The target is dihydrofolate reductase from an unclassified Spiroplasma.

Target sequence: MVILVWAMDKNGVIGKDNKLPWCLNQELQYFKEVTIGKTILMGRKTFASLKVKPLSQRKTIVVSWNPNYEFNHPDVTVSNDLEGILKQYEHSCDDLYVCGGALIYQIAIPYASKLFVSLINDSYGGDTYFPEIDFHQFKEISKKQYDKFVGLIYERKVTNE

Starting minibinder sequence: QTAKQIADKLLALVKADSDGNLAEMVPMYKFAMKHEIEKLKKEGYPESFIKEVESIYKEYLKELEEALKAQ

Structure prediction before any mutation:
């Protein structure tokens, strides 16, 4: 199953200057709880922005189209085959958690069965936005209020054909 | 939303996510434009509109490829 996980402000901002515009410990803990023990996928730029790489206790797939890009770690795989990976997980019993950046999210949306969205209670200035997504194709299955964000879970609506 | 607006958004996104590195940007854009054309087809856009978007995508790809060769 392909799952998208992101946090955004009220305006859809997901980044500024290759970093999160906010620092919310409770949201960072929520992200950890959602993804720990899982396989995660992110673009090279997003991976490079992590203060500690890779994130502990997760298998990480880093997507890069630079043929010279390498990262030598037992829990990290570098690939340029984003479409092949997404197709592999789309109908699999194994879960793939897509964690950005914006282009990776945009490419992954058609494959996604489930969305984990953290809506930050405030507005920030930023240079990177979550791509357009038609939420009418998804149904909200969970909403939990935290101190400074709302944790939402959506599931893709099934078409009976 | 116009075909040019769609094409400009994808180009800006690829430029941002590649940090302007042409060696990564060109293959990333080539992949992304093909994927976005398939998405437009699935969403039921008119074929003439999709062809217009694809034409602009191909023009931008050619410009990126020429810029890479000039390095």

All structures and binding effects here are model predictions, so experiments might show something different.

Problem: What is the verdict on mutating the binder from Q to Y at position 1 and D to Y at position 17?

Solution: Highly detrimental, as predicted. In the starting design, D17 rests against target L103 and hydrogen bonds to its backbone, while Q1 only grazes target E132. The variant cannot be placed reliably on the target. Losing the aspartate seems the likelier cause, though this step does not separate the mutations.

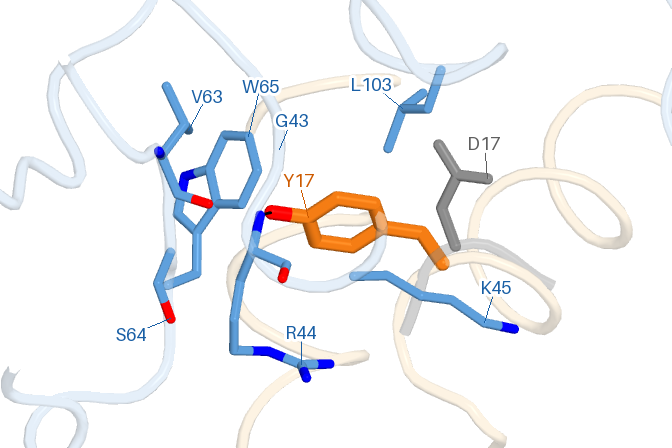
D to Y at position 17 near target R44, K45 and L103, with the old side chain gray, the new one orange and target residues blue. Each close-up shows one of several predicted models, with close polar atoms joined by dashes; some don't hold up in repeat predictions, and the text doesn't count them.

Problem: What is D to K at position 17 likely to do to binding?

Solution: Likely diminish it greatly. No dependable bound arrangement emerges. Target L103 lies near the start of a helix, where exposed backbone NH groups tend to welcome negative charge, so a positive lysine is probably a poor replacement for the hydrogen bonding aspartate.

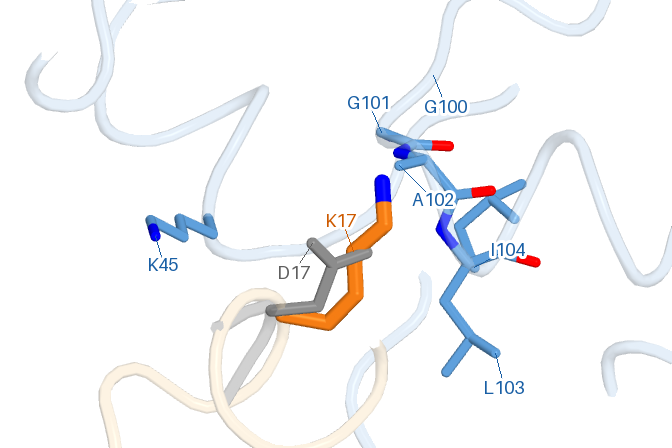
D to K at position 17, overlaid on the earlier pose, with target G101, A102 and L103.

Problem: Do L to Y at position 13 and S to T at position 18 undermine what the current lead, still the starting design, does well?

Solution: Yes, severely, according to the prediction. Binder Y13 keeps the leucine's contacts with target A102, L103 and Q106 and adds P131, while position 18 skims target R44 either way. These contacts do not explain the drop.

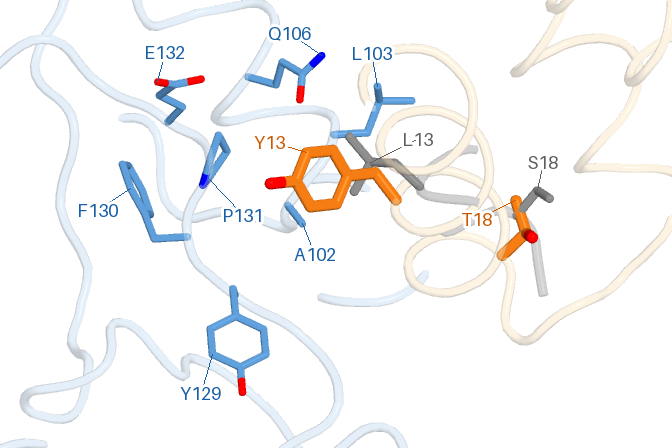
L to Y at position 13 and S to T at position 18, with target A102, L103, Q106 and P131.

Problem: If you tried H to W at position 35, what outcome would you anticipate?

Solution: Essentially no change in predicted binding. Either ring, on the binder's second helix, lies against target I107. Elsewhere, binder S18 gains a backbone hydrogen bond to target R44, and binder D19 loses its salt bridge to target K45. The larger ring seems tolerated, but is not kept.

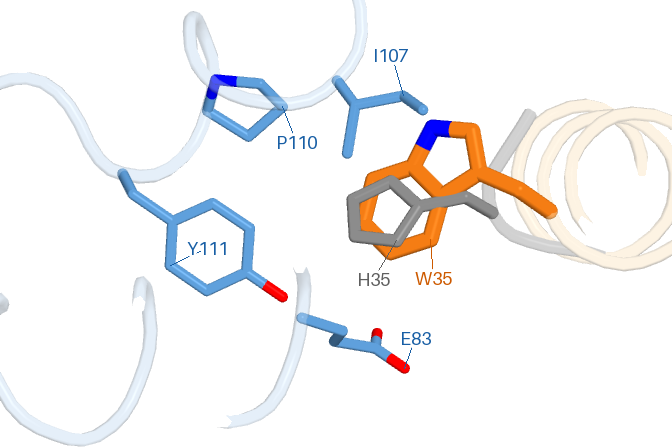
H to W at position 35, with target E83, I107 and P110.

Problem: Is binding lost with L to T at position 13, D to Y at position 17, F to H at position 31 and K to H at position 39?

Solution: Yes, predicted binding declines steeply, and no trustworthy complex forms. Binder K39 has no stable contact to lose, but L13 covers target A102, L103 and Q106, and F31 nestles among target W65, L82, E83 and I107. Making both more polar may compound the loss of D17.

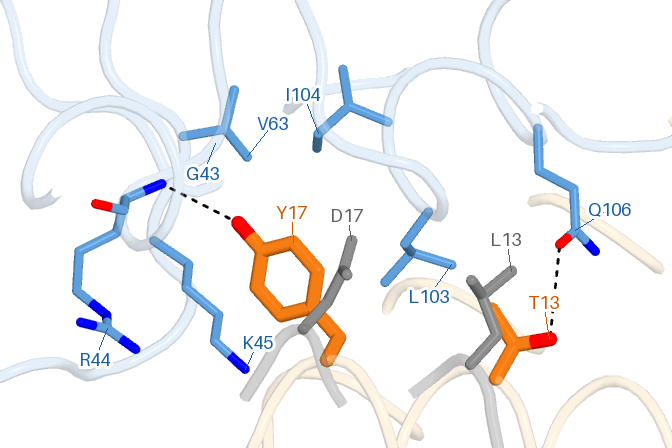
D to Y at position 17 and L to T at position 13, with target K45, L103 and Q106.

Problem: What is the verdict on L to H at position 10?

Solution: Detrimental in the model. Both residues sit at the fringe of target L103 and Q106, but binder M28 loses its packing against L103. The leucine may support neighboring interface side chains in a way that polar histidine cannot.

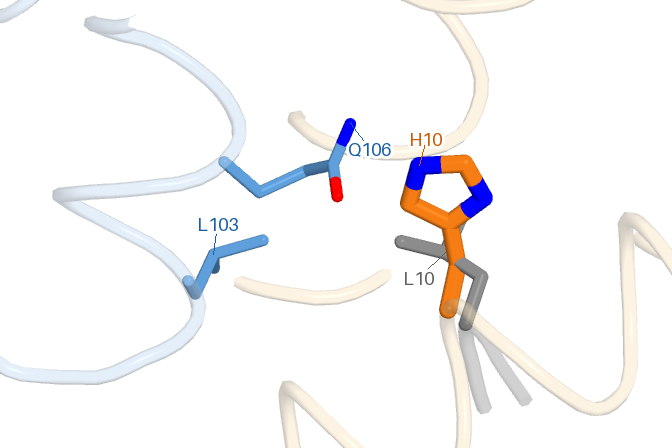
L to H at position 10, with target L103 and Q106.

Problem: What are L to I at position 10, D to I at position 17, H to V at position 35 and K to A at position 39 likely to do to binding?

Solution: Likely diminish it sharply, leaving the binder's placement uncertain. Isoleucine's side chain cannot reproduce the hydrogen bond from binder D17 to the target L103 backbone. That is a plausible cause, although the other mutations may contribute.

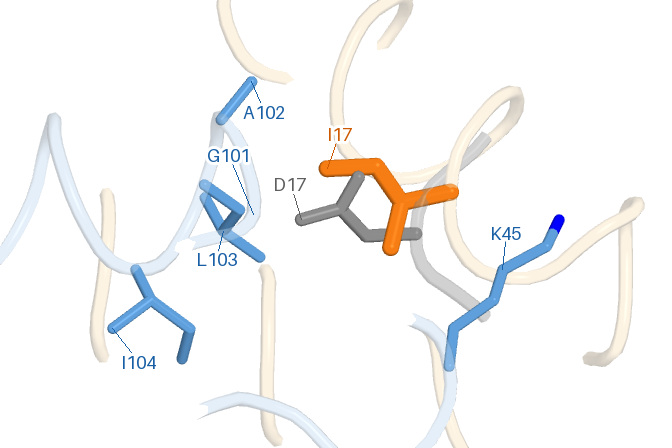
D to I at position 17, with target G101, A102 and L103.

Problem: Does D to Y at position 19 undermine what the current lead does well?

Solution: Yes, it undermines predicted binding. Binder D19, in the loop between the first two helices, forms salt bridges with target R44 and K45. Tyrosine instead leans on target N18 and K45 and hydrogen bonds to the K45 backbone, which apparently does not make up for the missing charge.

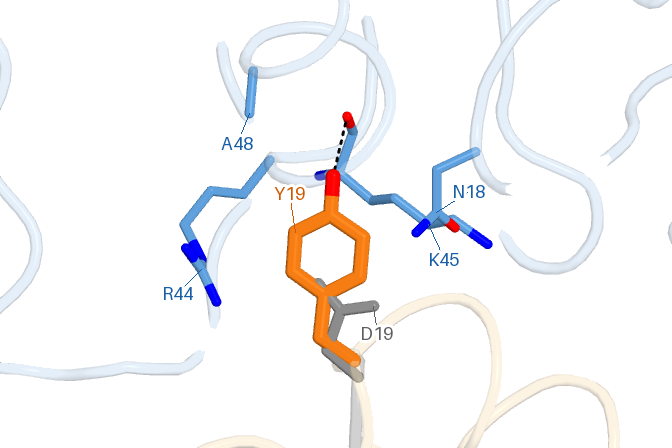
D to Y at position 19, with target N18, R44 and K45.

Problem: If you tried V to L at position 14, E to K at position 24, A to W at position 32 and K to R at position 39, what would you anticipate?

Solution: A large predicted decline, with no credible docking. Binder V14 and A32 both touch target L103, where bigger side chains may not fit. Binder E24 pairs with target R44, which lysine would be expected to repel. Crowding, repulsion or both could be responsible.

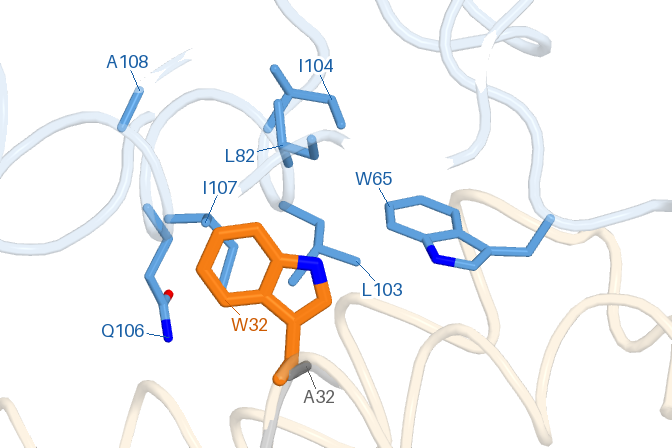
A to W at position 32, overlaid on the earlier pose, with target W65, L103 and I107.

Problem: Is binding lost with D to E at position 17?

Solution: No, predicted binding is gained, and this variant becomes the current lead. Glutamate still lies against target L103, though the backbone hydrogen bond is not seen and binder L13 loses contact with target Q106. The contacts do not account for the gain, but the longer side chain may position the same charge more comfortably.

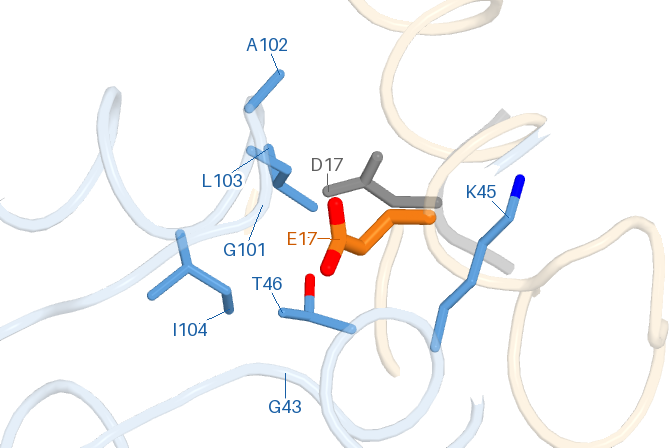
D to E at position 17, with target G101, A102 and L103.

Problem: What is the verdict on E to K at position 17, D to E at position 19, E to K at position 24 and M to V at position 28?

Solution: Strongly detrimental in the model, which finds no convincing complex. Lysines replace the acids facing target L103 and R44, and valine shortens a side chain that spans target W65 and L103. The charge reversals are natural suspects, since lysine at position 17 is damaging even alone.

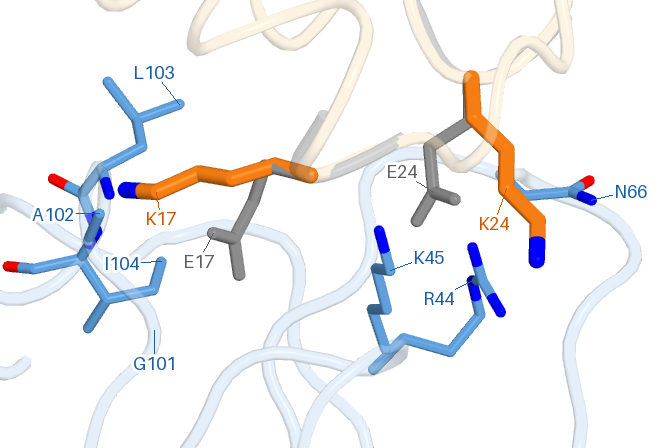
E to K at positions 17 and 24, overlaid on the earlier pose, with target R44, N66 and L103.

Problem: What are A to H at position 16, H to V at position 35, E to M at position 36 and E to D at position 54 likely to do to binding?

Solution: Likely nothing, so the current lead stays. Binder H16 keeps the backbone hydrogen bond to target K45 and adds a bond to T128. Binder M36 trades a hydrogen bond with target Q106 for packing, V35 still meets target I107, and D54 makes no lasting contact. Small gains and losses may cancel.

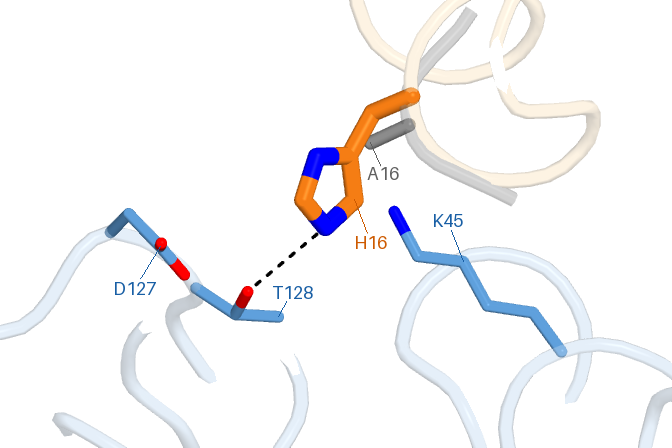
A to H at position 16, with target K45, D127 and T128.

Problem: Do L to K at position 13 and E to S at position 17 undermine the current lead's strengths?

Solution: Yes, predicted binding suffers greatly. Binder K13 gains a hydrogen bond to target Q106 but leaves A102, and S17 still touches target L103 but has no charge. Binder E24 also loses its bond to the target W65 backbone. Removing the acid at position 17 may matter most, though it is not tested alone here.

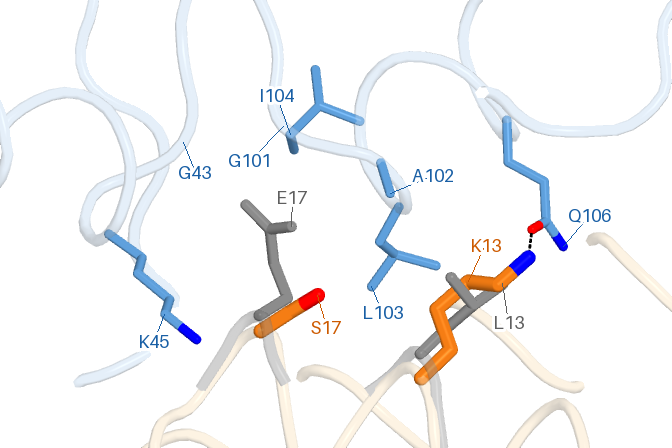
E to S at position 17 and L to K at position 13, with target A102, L103 and Q106.

Problem: If you tried E to S at position 24 and H to W at position 35, what would you anticipate?

Solution: A steep decline in modelled binding. Binder E24 forms a salt bridge with target R44 and hydrogen bonds to S64 and the W65 backbone, whereas serine merely brushes target W65 and N66. Binder W35 meets target I107 and P110. Since that tryptophan is neutral alone in an earlier step, serine probably causes the loss.

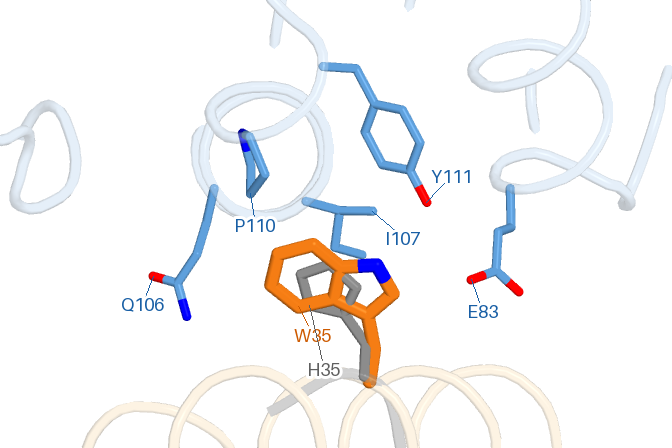
H to W at position 35, with target I107, P110 and Y111.

Problem: Is binding lost with E to D at position 24?

Solution: Yes, predicted binding declines. Aspartate preserves the salt bridge to target R44 and hydrogen bonds to N66, but gives up the bonds to target S64 and W65. Charge alone appears insufficient here, as glutamate's extra reach lets it engage the arginine and those neighbors together.

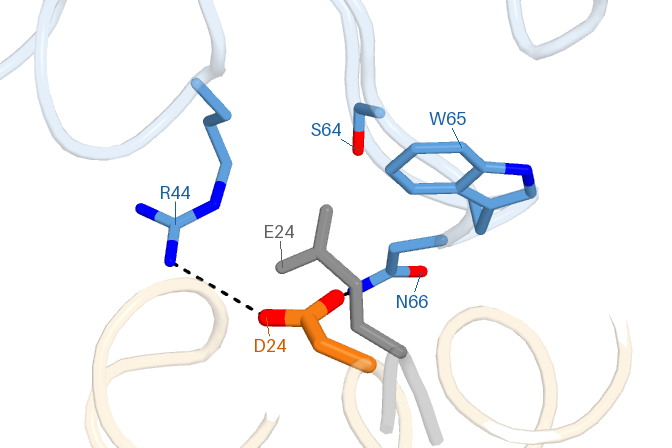
E to D at position 24, with target R44, S64, W65 and N66.

Problem: What is the verdict on E to D at position 17 with H to V at position 35?

Solution: Detrimental, by prediction. Binder D17 hydrogen bonds to the backbone of target A102 and L103, while V35 only grazes target E83 and I107. The result fits the earlier preference for glutamate despite aspartate's hydrogen bonds, though looser packing at position 35 may contribute.

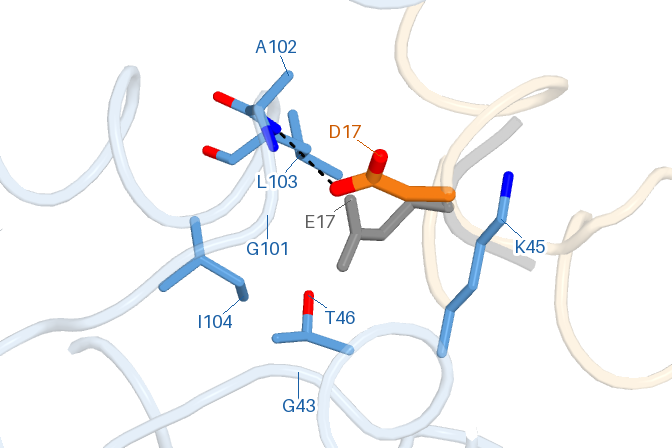
E to D at position 17, with target G101, A102 and L103.

Problem: What are A to N at position 16 and E to R at position 38 likely to do to binding?

Solution: Likely enhance it, and both join the current lead. Binder N16 retains the backbone hydrogen bond to target K45 and adds a bond to T128. Binder R38 forms a salt bridge with target E83, where glutamate offers only a like charge and no stable contact. Both look helpful, but neither is isolated.

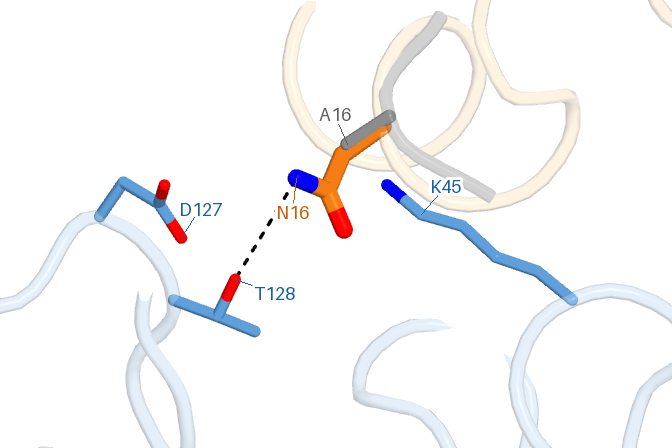
A to N at position 16, with target K45, D127 and T128.

Problem: Does E to F at position 24 undermine what the current lead does well?

Solution: Yes, it weakens computed binding. Phenylalanine rests on target N66 but cannot supply glutamate's salt bridge to target R44 or its hydrogen bonds to S64 and W65. Binder P27 also slips off target W65, and binder S18 loses its backbone bond to R44. This site seems to need polar partners more than bulk.

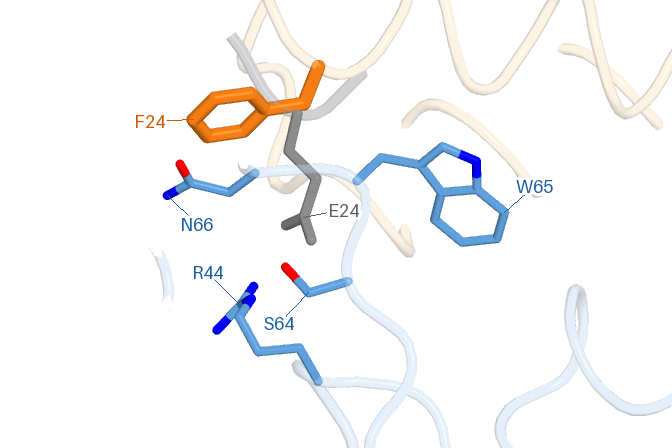
E to F at position 24, with target R44, S64, W65 and N66.

Problem: If you tried N to D at position 21, A to D at position 23, K to E at position 34 and H to I at position 35, what would you anticipate?

Solution: A predicted improvement, and all four mutations are kept. Binder position 21, previously unengaged, now forms a salt bridge with target R44. Binder D23 skims target W65, N66 and P67, E34 has no stable partner, and I35 gives up packing on target I107. Binder D19 exchanges its salt bridge with target K45 for a hydrogen bond to N18. The new pairing with R44 is an appealing explanation, but the credit cannot be divided.

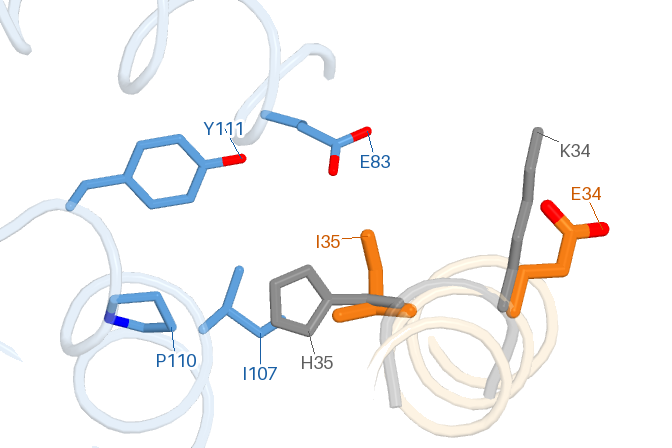
H to I at position 35 and K to E at position 34, with target E83, I107 and P110.

That variant is the best design overall, with far better predicted binding than the start. It carries N16, E17, D21, D23, E34, I35 and R38.

Final sequence: QTAKQIADKLLALVKNESDGDLDEMVPMYKFAMEIEIRKLKKEGYPESFIKEVESIYKEYLKELEEALKAQ

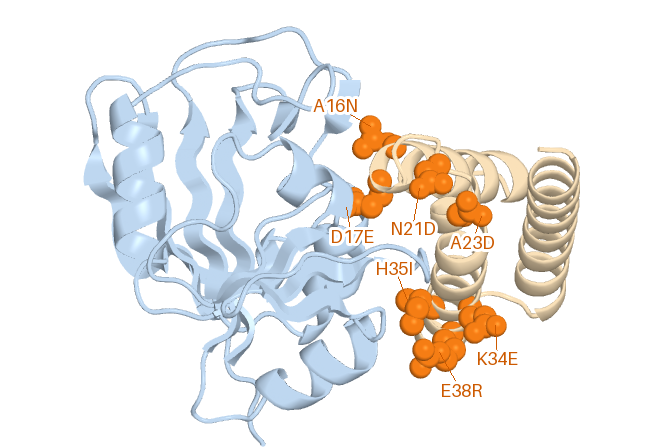
The final complex, with the target pale blue, the binder pale orange and side chains that differ from the start as orange spheres.

Against this target, the predictions favor glutamate at binder positions 17 and 24. In the final model, E17 hydrogen bonds to the backbone of target G101, A102 and L103, and E24 ties together target R44, S64, W65 and N66. Aspartate serves less well at either position. Acids in the binder's loop also appear to suit target R44 and K45, with direct support at position 19 and support from a combined step at position 21.

The favored designs keep a hydrophobic face, with binder L13 on target A102, P27 and M28 on target W65, M28 and A32 on target L103, and F31 among target W65, L82 and I107. Leucine at binder position 10 may brace this face. At the rim, asparagine at position 16 and arginine at position 38 are favored as a pair, reaching target T128 and E83, while position 35 seems to accept varied side chains.

The predictions argue against lysine or uncharged residues at positions 17 and 24, tyrosine at 19 and histidine at 10. Replacing binder L13, M28, F31 or A32 also calls for caution, although that evidence comes only from combined mutations.